# A nanobody against toluene-4-monooxygenase system protein D

Let's begin with an aspartate. It sits on a strand of our target, toluene-4-monooxygenase system protein D, and offers its negative charge to the CDR2 region of a designed nanobody.

Here is the target: MTAAQTPATDQEKLVGPVVRGFDPSIVDAVIEAAYADNPDADIVIDDHAGYVRIHAPRFLRITRASLETAAGQEFPLHSLEPALVGFAGRIRYLGDDELHFYLDREE

And here is the starting nanobody: EVQLVESGGGLVQPGGSLTLSCAASGFTIRDLLLAWYRQAPGKKRELVAYITSDGRTRYMKSVKGRFTISRDNAKNSVYLQMNSLRAEDTAVYYCAAQDEDIPRTYWGQGTLVTVSS

Modelled complex:
Amino acid sequence: MTAAQTPATDQEKLVGPVVRGFDPSIVDAVIEAAYADNPDADIVIDDHAGYVRIHAPRFLRITRASLETAAGQEFPLHSLEPALVGFAGRIRYLGDDELHFYLDREE
Amino acid sequence: EVQLVESGGGLVQPGGSLTLSCAASGFTIRDLLLAWYRQAPGKKRELVAYITSDGRTRYMKSVKGRFTISRDNAKNSVYLQMNSLRAEDTAVYYCAAQDEDIPRTYWGQGTLVTVSS
Repeated sequence: MTAAQTPATDQEKLVGPVVRGFDPSIVDAVIEAAYADNPDADIVIDDHAGYVRIHAPRFLRITRASLETAAGQEFPLHSLEPALVGFAGRIRYLGDDELHFYLDREE
Repeated sequence: EVQLVESGGGLVQPGGSLTLSCAASGFTIRDLLLAWYRQAPGKKRELVAYITSDGRTRYMKSVKGRFTISRDNAKNSVYLQMNSLRAEDTAVYYCAAQDEDIPRTYWGQGTLVTVSS
């Protein structure tokens, strides 16, 4: 048996942001925050020239607190808006404190 | 048959160095993103570093400055040079490849790195 994953395992519904790749400090902060805020999630990073997908199955949370820790400076969530070129799933802002990505049927 | 096979893991003292290798067979890595992930006991797999098809690299903060990822397309292989190893680097290390056109991740079987006195 090879260790290679079957396509069915990798086809679970993923959610999360698509971030412009030309600002490496923002991409770094989002990746670090994703791991800090989702310790039980299988996060996959997919970097294409010009954009980076930071995705997890079913649910992904990004908090302002974790972004600020990763960036070493103030990082209000609305500062992400120019860098977000898209996302998988649905998106919800909880004030300026948390950003959630989730599946349609969770509503 | 498509395979990623990691090698180079072992027991090493803190402050030591290891080089991990991952050889791909059954496909070419030239146009793929290649990554190393690691999984410590009782934890989920986490990104360590990746290198894109055009050679751009990214490192998690916990390893930046200590680890170096590289690729050799002619040998169909990706490498992780690990320096200044710490106990918290103890994990099974997995090689991964991501298809540029299909958002899927292909995984190796892993190689164990143990950092202990």

Numbering runs sequentially along each chain, with no antibody scheme. All the structures and effects we discuss come from computation, and none has been checked at the bench.

Our aspartate is the target's D47. Its strand also carries V44, I45 and D46, while a neighbouring helix presents V27, D28, I31, E32 and Y35. Each trial mutates the best nanobody so far, which we call the parent, and is judged against it.

## 1. R104Y/T105V

We start in CDR3, where R104 rests against the target's P7 and T105 has no stable partner. The variant comes out behind in the prediction, so we keep the parent. Y104 still meets P7, V105 grazes the target's Q5, and the binder's K44 gains a salt bridge to the target's D40. These contacts don't explain the setback.

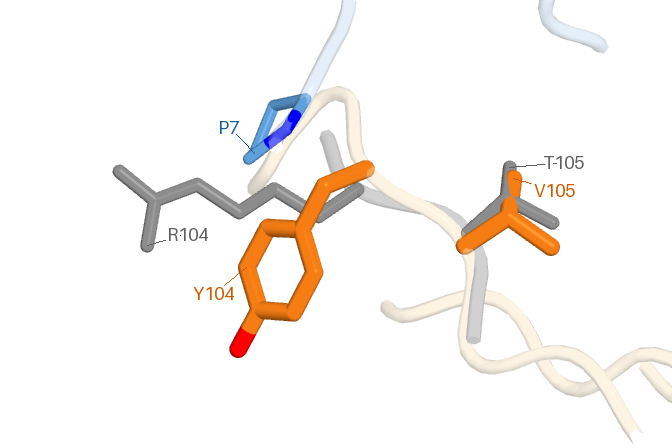
R104Y/T105V near the target's P7, with the old binder laid onto the new pose, old side chains gray, new ones orange and target residues blue. Here and below, any dashes link polar atoms that lie close in one sampled model; only those that persist from model to model count as bonds in the text.

## 2. Y50V/R56Y

In CDR2, Y50 lies against the target's I45 and hydrogen-bonds to its D47, while R56 forms a salt bridge with that same aspartate. Replacing both is predicted to weaken binding greatly. No reliable bound arrangement emerges, plausibly because valine cannot supply the hydrogen bond and tyrosine cannot supply the charge.

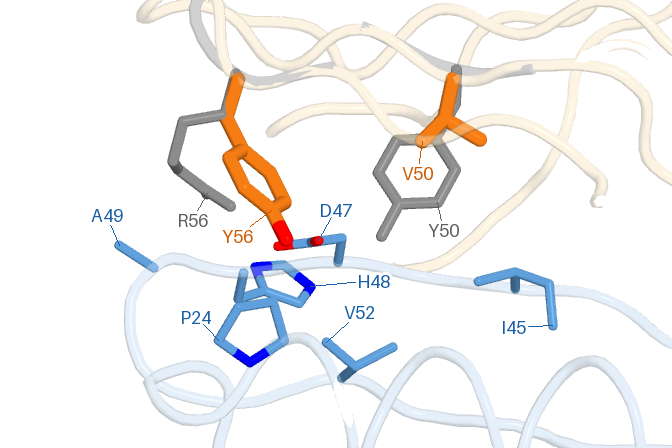
Y50V/R56Y laid onto the parent's pose, near the target's I45, D47 and V52.

## 3. Y50N/R56T

Now the same partners of the target's D47 become small and polar. This is a poorer predicted binder. The nanobody shifts: N50 only brushes the target's I45 and D47, T56 finds no lasting contact, and the binder's T52 loses touch with D47. Shorter side chains probably lack the reach.

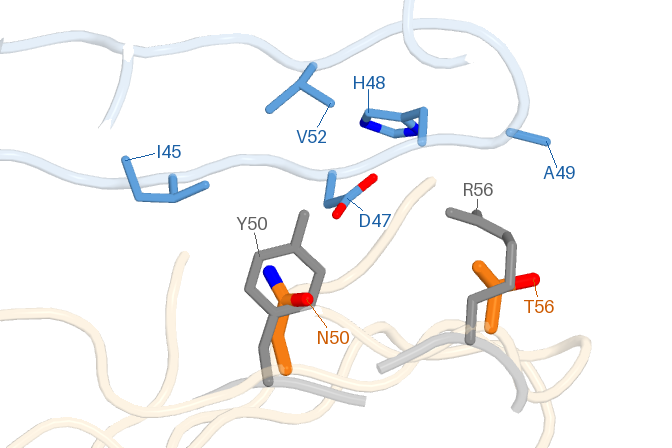
Y50N/R56T beside the target's I45, D47 and H48.

## 4. R58G

Further along CDR2, R58 leans on V27 of the target's helix and pairs with its D28. Glycine here is predicted to be severely damaging, and the nanobody cannot be placed with confidence. With just one mutation we can blame this position, although backbone flexibility may matter alongside the lost contacts.

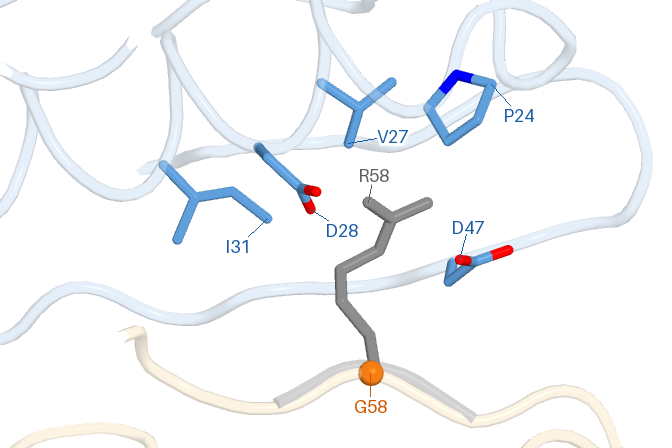
R58G laid onto the parent's pose, with the target's V27, D28 and I31.

## 5. R104V

Back in CDR3, valine replaces the arginine that touches the target's P7. The mutation is predicted to be tolerated, with no real gain, so the parent stays. The pose moves and V104 skims the target's Q5, suggesting that arginine's contact with P7 is dispensable.

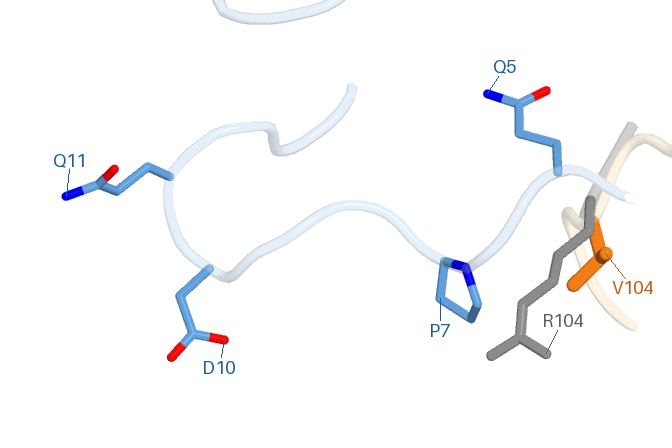
R104V among the target's Q5, P7, D10 and Q11.

## 6. R56D/R104W

Here R56, paired with the target's D47, becomes aspartate, and R104, against the target's P7, becomes tryptophan. In the prediction this pair comes out far behind, with no convincing complex. Repulsion between the new aspartate and D47 is a likely cause, though the bulky tryptophan may contribute.

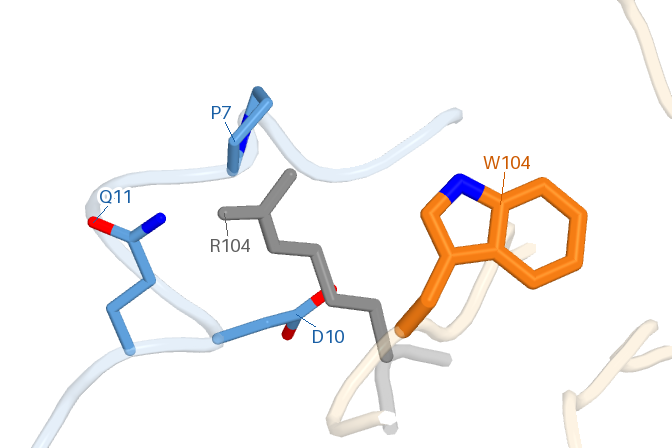
R104W laid onto the parent's pose, near the target's P7, D10 and Q11.

## 7. Y50I/P103N

Y50 contacts the target's I45 and D47, whereas P103, in CDR3, has no steady partner. Mutating them together gives a much poorer predicted binder, whose position on the target is uncertain. Isoleucine lacks tyrosine's ring and hydroxyl, which could account for this, but we cannot separate out the proline's replacement.

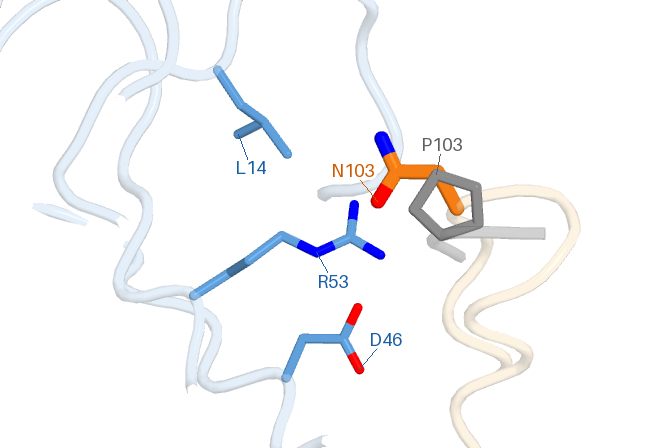
P103N with the target's L14, D46 and R53.

## 8. Y50F/Y106H

Phenylalanine keeps the ring of Y50 without the hydroxyl that bonds to the target's D47. Histidine replaces Y106, a CDR3 residue that grazes the target's Q5. Together they are predicted to weaken binding sharply, and no trustworthy pose remains. Since Y106 makes so little contact, suspicion falls on the hydroxyl of Y50, although this trial doesn't isolate it.

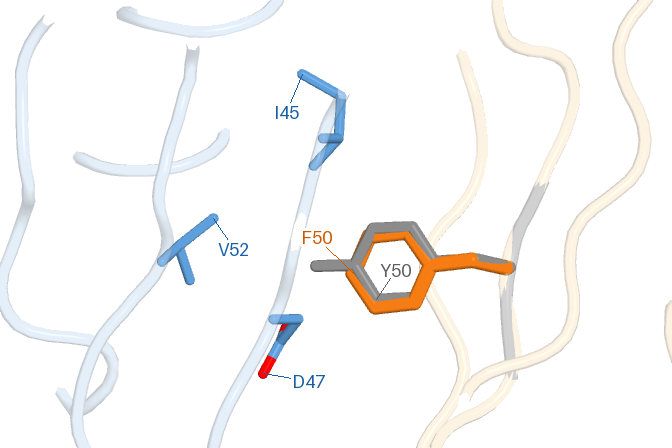
Y50F laid onto the parent's pose, beside the target's I45, D47 and V52.

## 9. R56Q

What about glutamine in place of R56, the salt-bridge partner of the target's D47? It is predicted to be highly damaging, leaving no dependable pose. Glutamine is fairly long and can donate hydrogen bonds, so polarity alone seems a poor substitute for arginine's charge and reach.

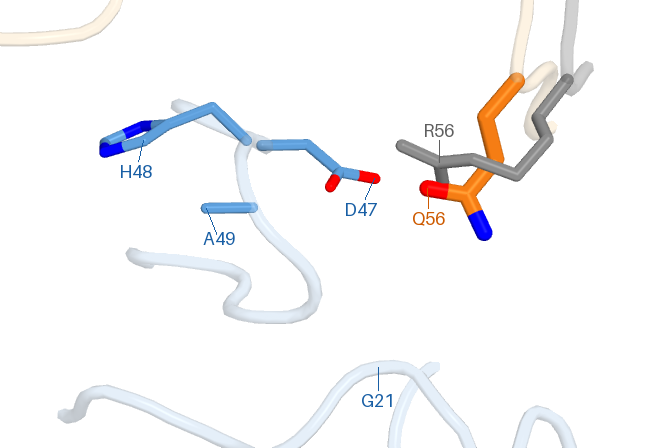
R56Q near the target's D47, H48 and A49.

## 10. R56K

Lysine at that position keeps a positive charge opposite the target's D47. The variant comes out behind in the prediction, though less so than with glutamine. K56 retains the salt bridge, and the binder's K64 gains one with the target's D28. Arginine's flat guanidinium group perhaps fits the D47 carboxylate better than an amine does.

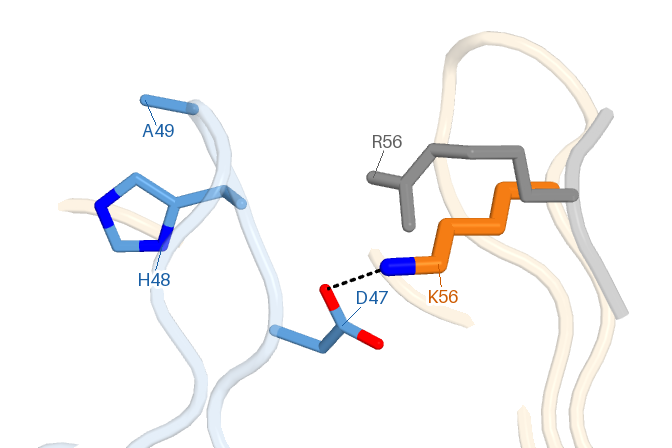
R56K beside the target's D47, H48 and A49.

## 11. R56S/R58V

Next we change both CDR2 arginines, which pair with the target's D47 and D28 respectively. The result is a far poorer predicted binder that finds no settled position. Serine and valine are short and neutral, so losing both salt bridges is the natural explanation.

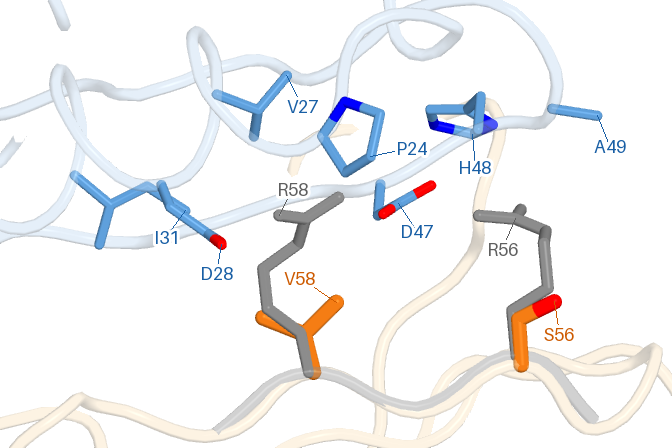
R56S/R58V laid onto the parent's pose, with the target's V27, D28 and D47.

## 12. Y50D/T52I

Y50 and its CDR2 neighbour T52 both lie against the target's D47. These mutations are predicted to weaken binding drastically, and we have no reliable contacts to inspect. Presumably aspartate repels D47, while isoleucine may crowd it with a nonpolar group.

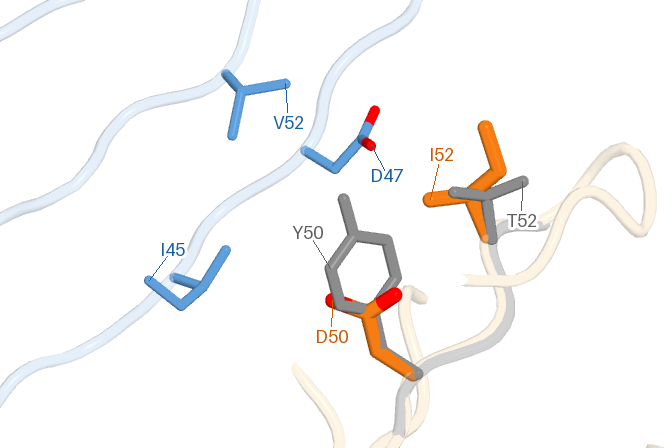
Y50D/T52I laid onto the parent's pose, near the target's I45, D47 and V52.

## 13. T105I

T105 in CDR3 has no consistent contact with the target, and now becomes isoleucine. The prediction puts the variant about level with the parent, which we keep. I105 lightly touches the target's Q5, P7 and I43, probably burying too little surface to matter.

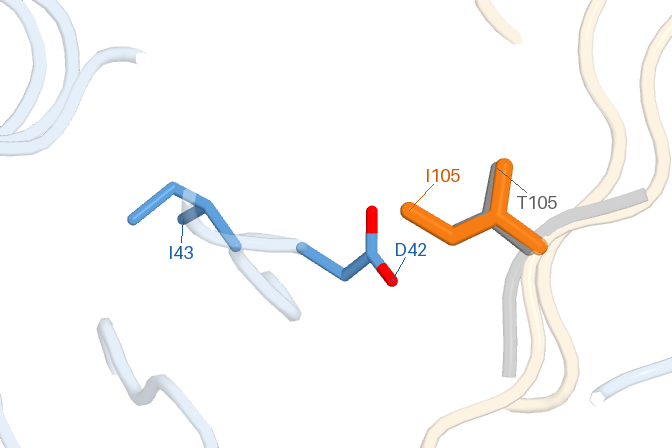
T105I near the target's D42 and I43, with the old binder laid onto the new pose.

## 14. R58K/Q98R

Recall that R58 meets the target's V27 and D28. Q98, in CDR3, hydrogen-bonds to the backbone of the target's I45 and rests against its D46. This combination is predicted to be advantageous, and it becomes the parent.

K58 preserves the contacts with V27 and D28, while R98 lies along the target's V44 and forms a salt bridge with D46. Giving another acid a positive partner is an appealing explanation, but neither mutation is tried alone, so the credit belongs to the pair.

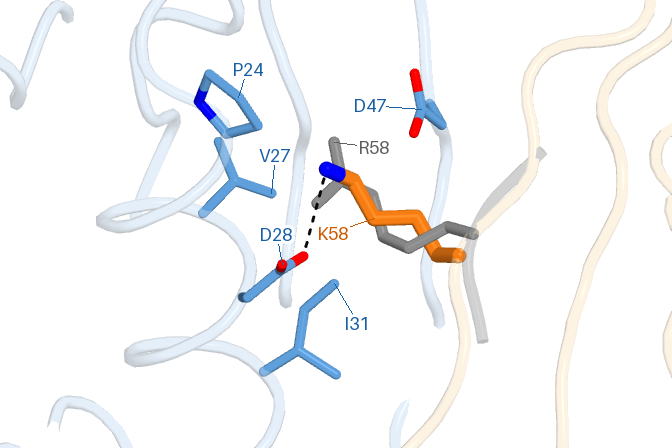
R58K with the target's V27, D28 and I31.

## 15. L33A/K58Y

In this parent, L33 of CDR1 just brushes the target's I45 and D47, and K58 engages the target's V27 and D28. With alanine and tyrosine there, the design falls far behind in the prediction and has no credible pose. Losing the bridge to D28 would fit what we see with glycine and valine at 58, though L33A may add to the cost.

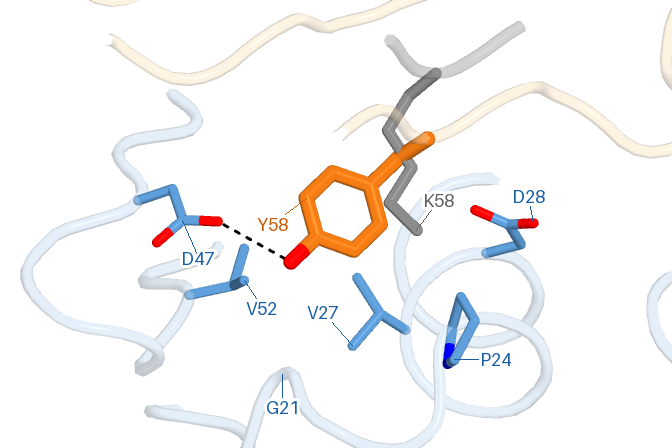
K58Y near the target's P24, V27 and D28.

## 16. R56E

Glutamate replaces R56, which now touches the target's A49 as well as pairing with its D47. The mutation is predicted to be very damaging, and the bound arrangement becomes uncertain. An attraction has probably turned into a repulsion, and this time no second mutation clouds the comparison.

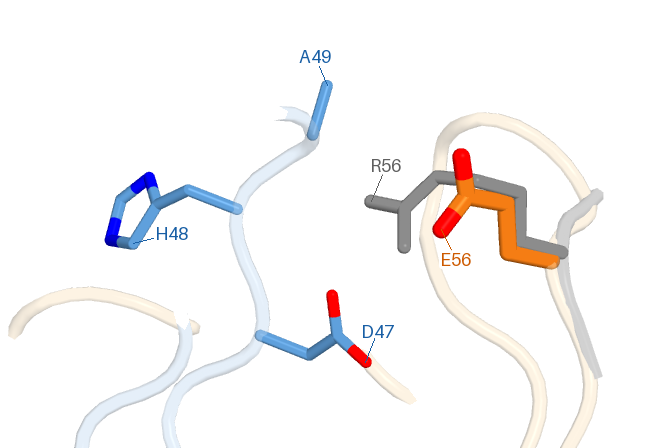
R56E laid onto the parent's pose, beside the target's D47, H48 and A49.

## 17. P103D

P103 in CDR3, which grazes the target's Q11 in this parent, becomes aspartate. This is predicted to strengthen binding greatly, and we carry it forward. Yet D103 only skims the target's L14, so its direct contacts don't explain the gain. Removing proline may let the loop settle differently, or the charge may help. Our earlier asparagine here comes with Y50I on another parent, so it cannot decide the matter.

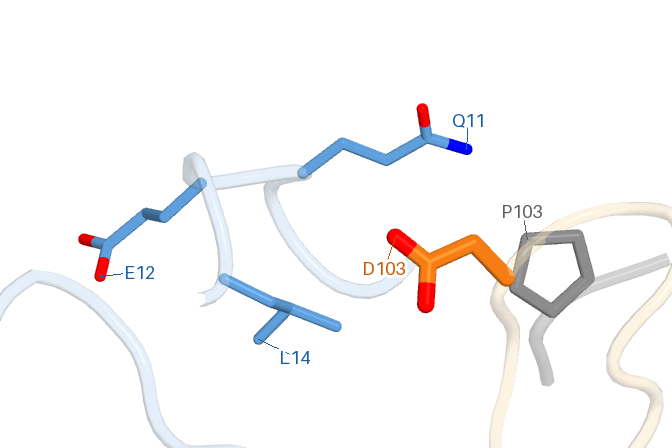
P103D among the target's Q11, E12 and L14.

## 18. Y50M/K58E

Y50 now nestles against the target's I31, I45 and D47, still hydrogen-bonding to the aspartate, while K58 meets the target's V27 and D28. Methionine and glutamate make a much poorer predicted binder with no clear pose, so the parent stands. Likely reasons are the lost hydrogen bond and a negative charge facing D28.

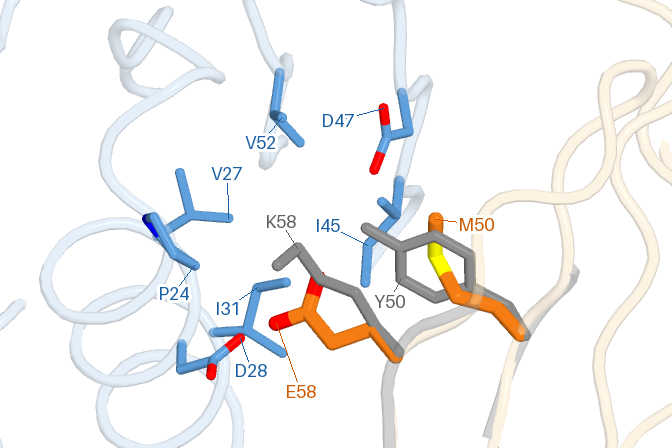
Y50M/K58E laid onto the parent's pose, with the target's D28, I31, I45 and D47.

## What this target wants from a binder

The best design of the series carries R58K/Q98R/P103D. It is a far better predicted binder than the start, and its interface is modelled with confidence.

Here is its sequence: EVQLVESGGGLVQPGGSLTLSCAASGFTIRDLLLAWYRQAPGKKRELVAYITSDGRTKYMKSVKGRFTISRDNAKNSVYLQMNSLRAEDTAVYYCAARDEDIDRTYWGQGTLVTVSS

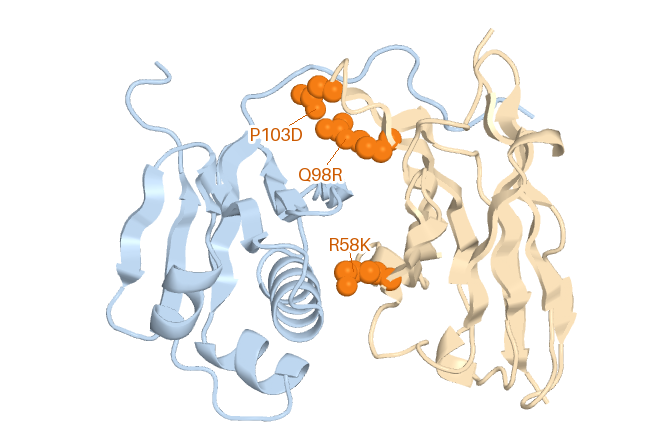
The whole final complex, with the target pale blue, the binder pale orange and the side chains that differ from the start as orange spheres.

So what do the predictions favor? Around the target's D47, they favor tyrosine at binder position 50, with a ring for packing and a hydroxyl for hydrogen bonding, and arginine at 56, where even lysine falls short. They also favor long, positive side chains opposite the other acids: arginine or lysine at 58 for the target's D28, and arginine at 98, tried only alongside K58, for the target's D46.

Elsewhere in CDR3 they favor aspartate over proline at 103, for reasons the contacts leave open. In the final model, the binder's E100 hydrogen-bonds to the target's H48 and pairs with its R53, despite sitting near the like charge of D46.

The framework takes part too, although no trial probes it. The binder's Y37, L47 and M60 gather around the target's Y35, K61 hydrogen-bonds to the target's E32, T69 and A70, and Q109 meets the target's N-terminus.

As for what to avoid, the predictions go against neutral or acidic residues at binder positions 56 and 58, and against every variant lacking Y50, though each of those carries a second mutation. Hydrophobic replacements at 104 and 105 bring no predicted gain. The favored design keeps its tyrosine and gives the target's D28, D46 and D47 each a positive partner long enough to reach.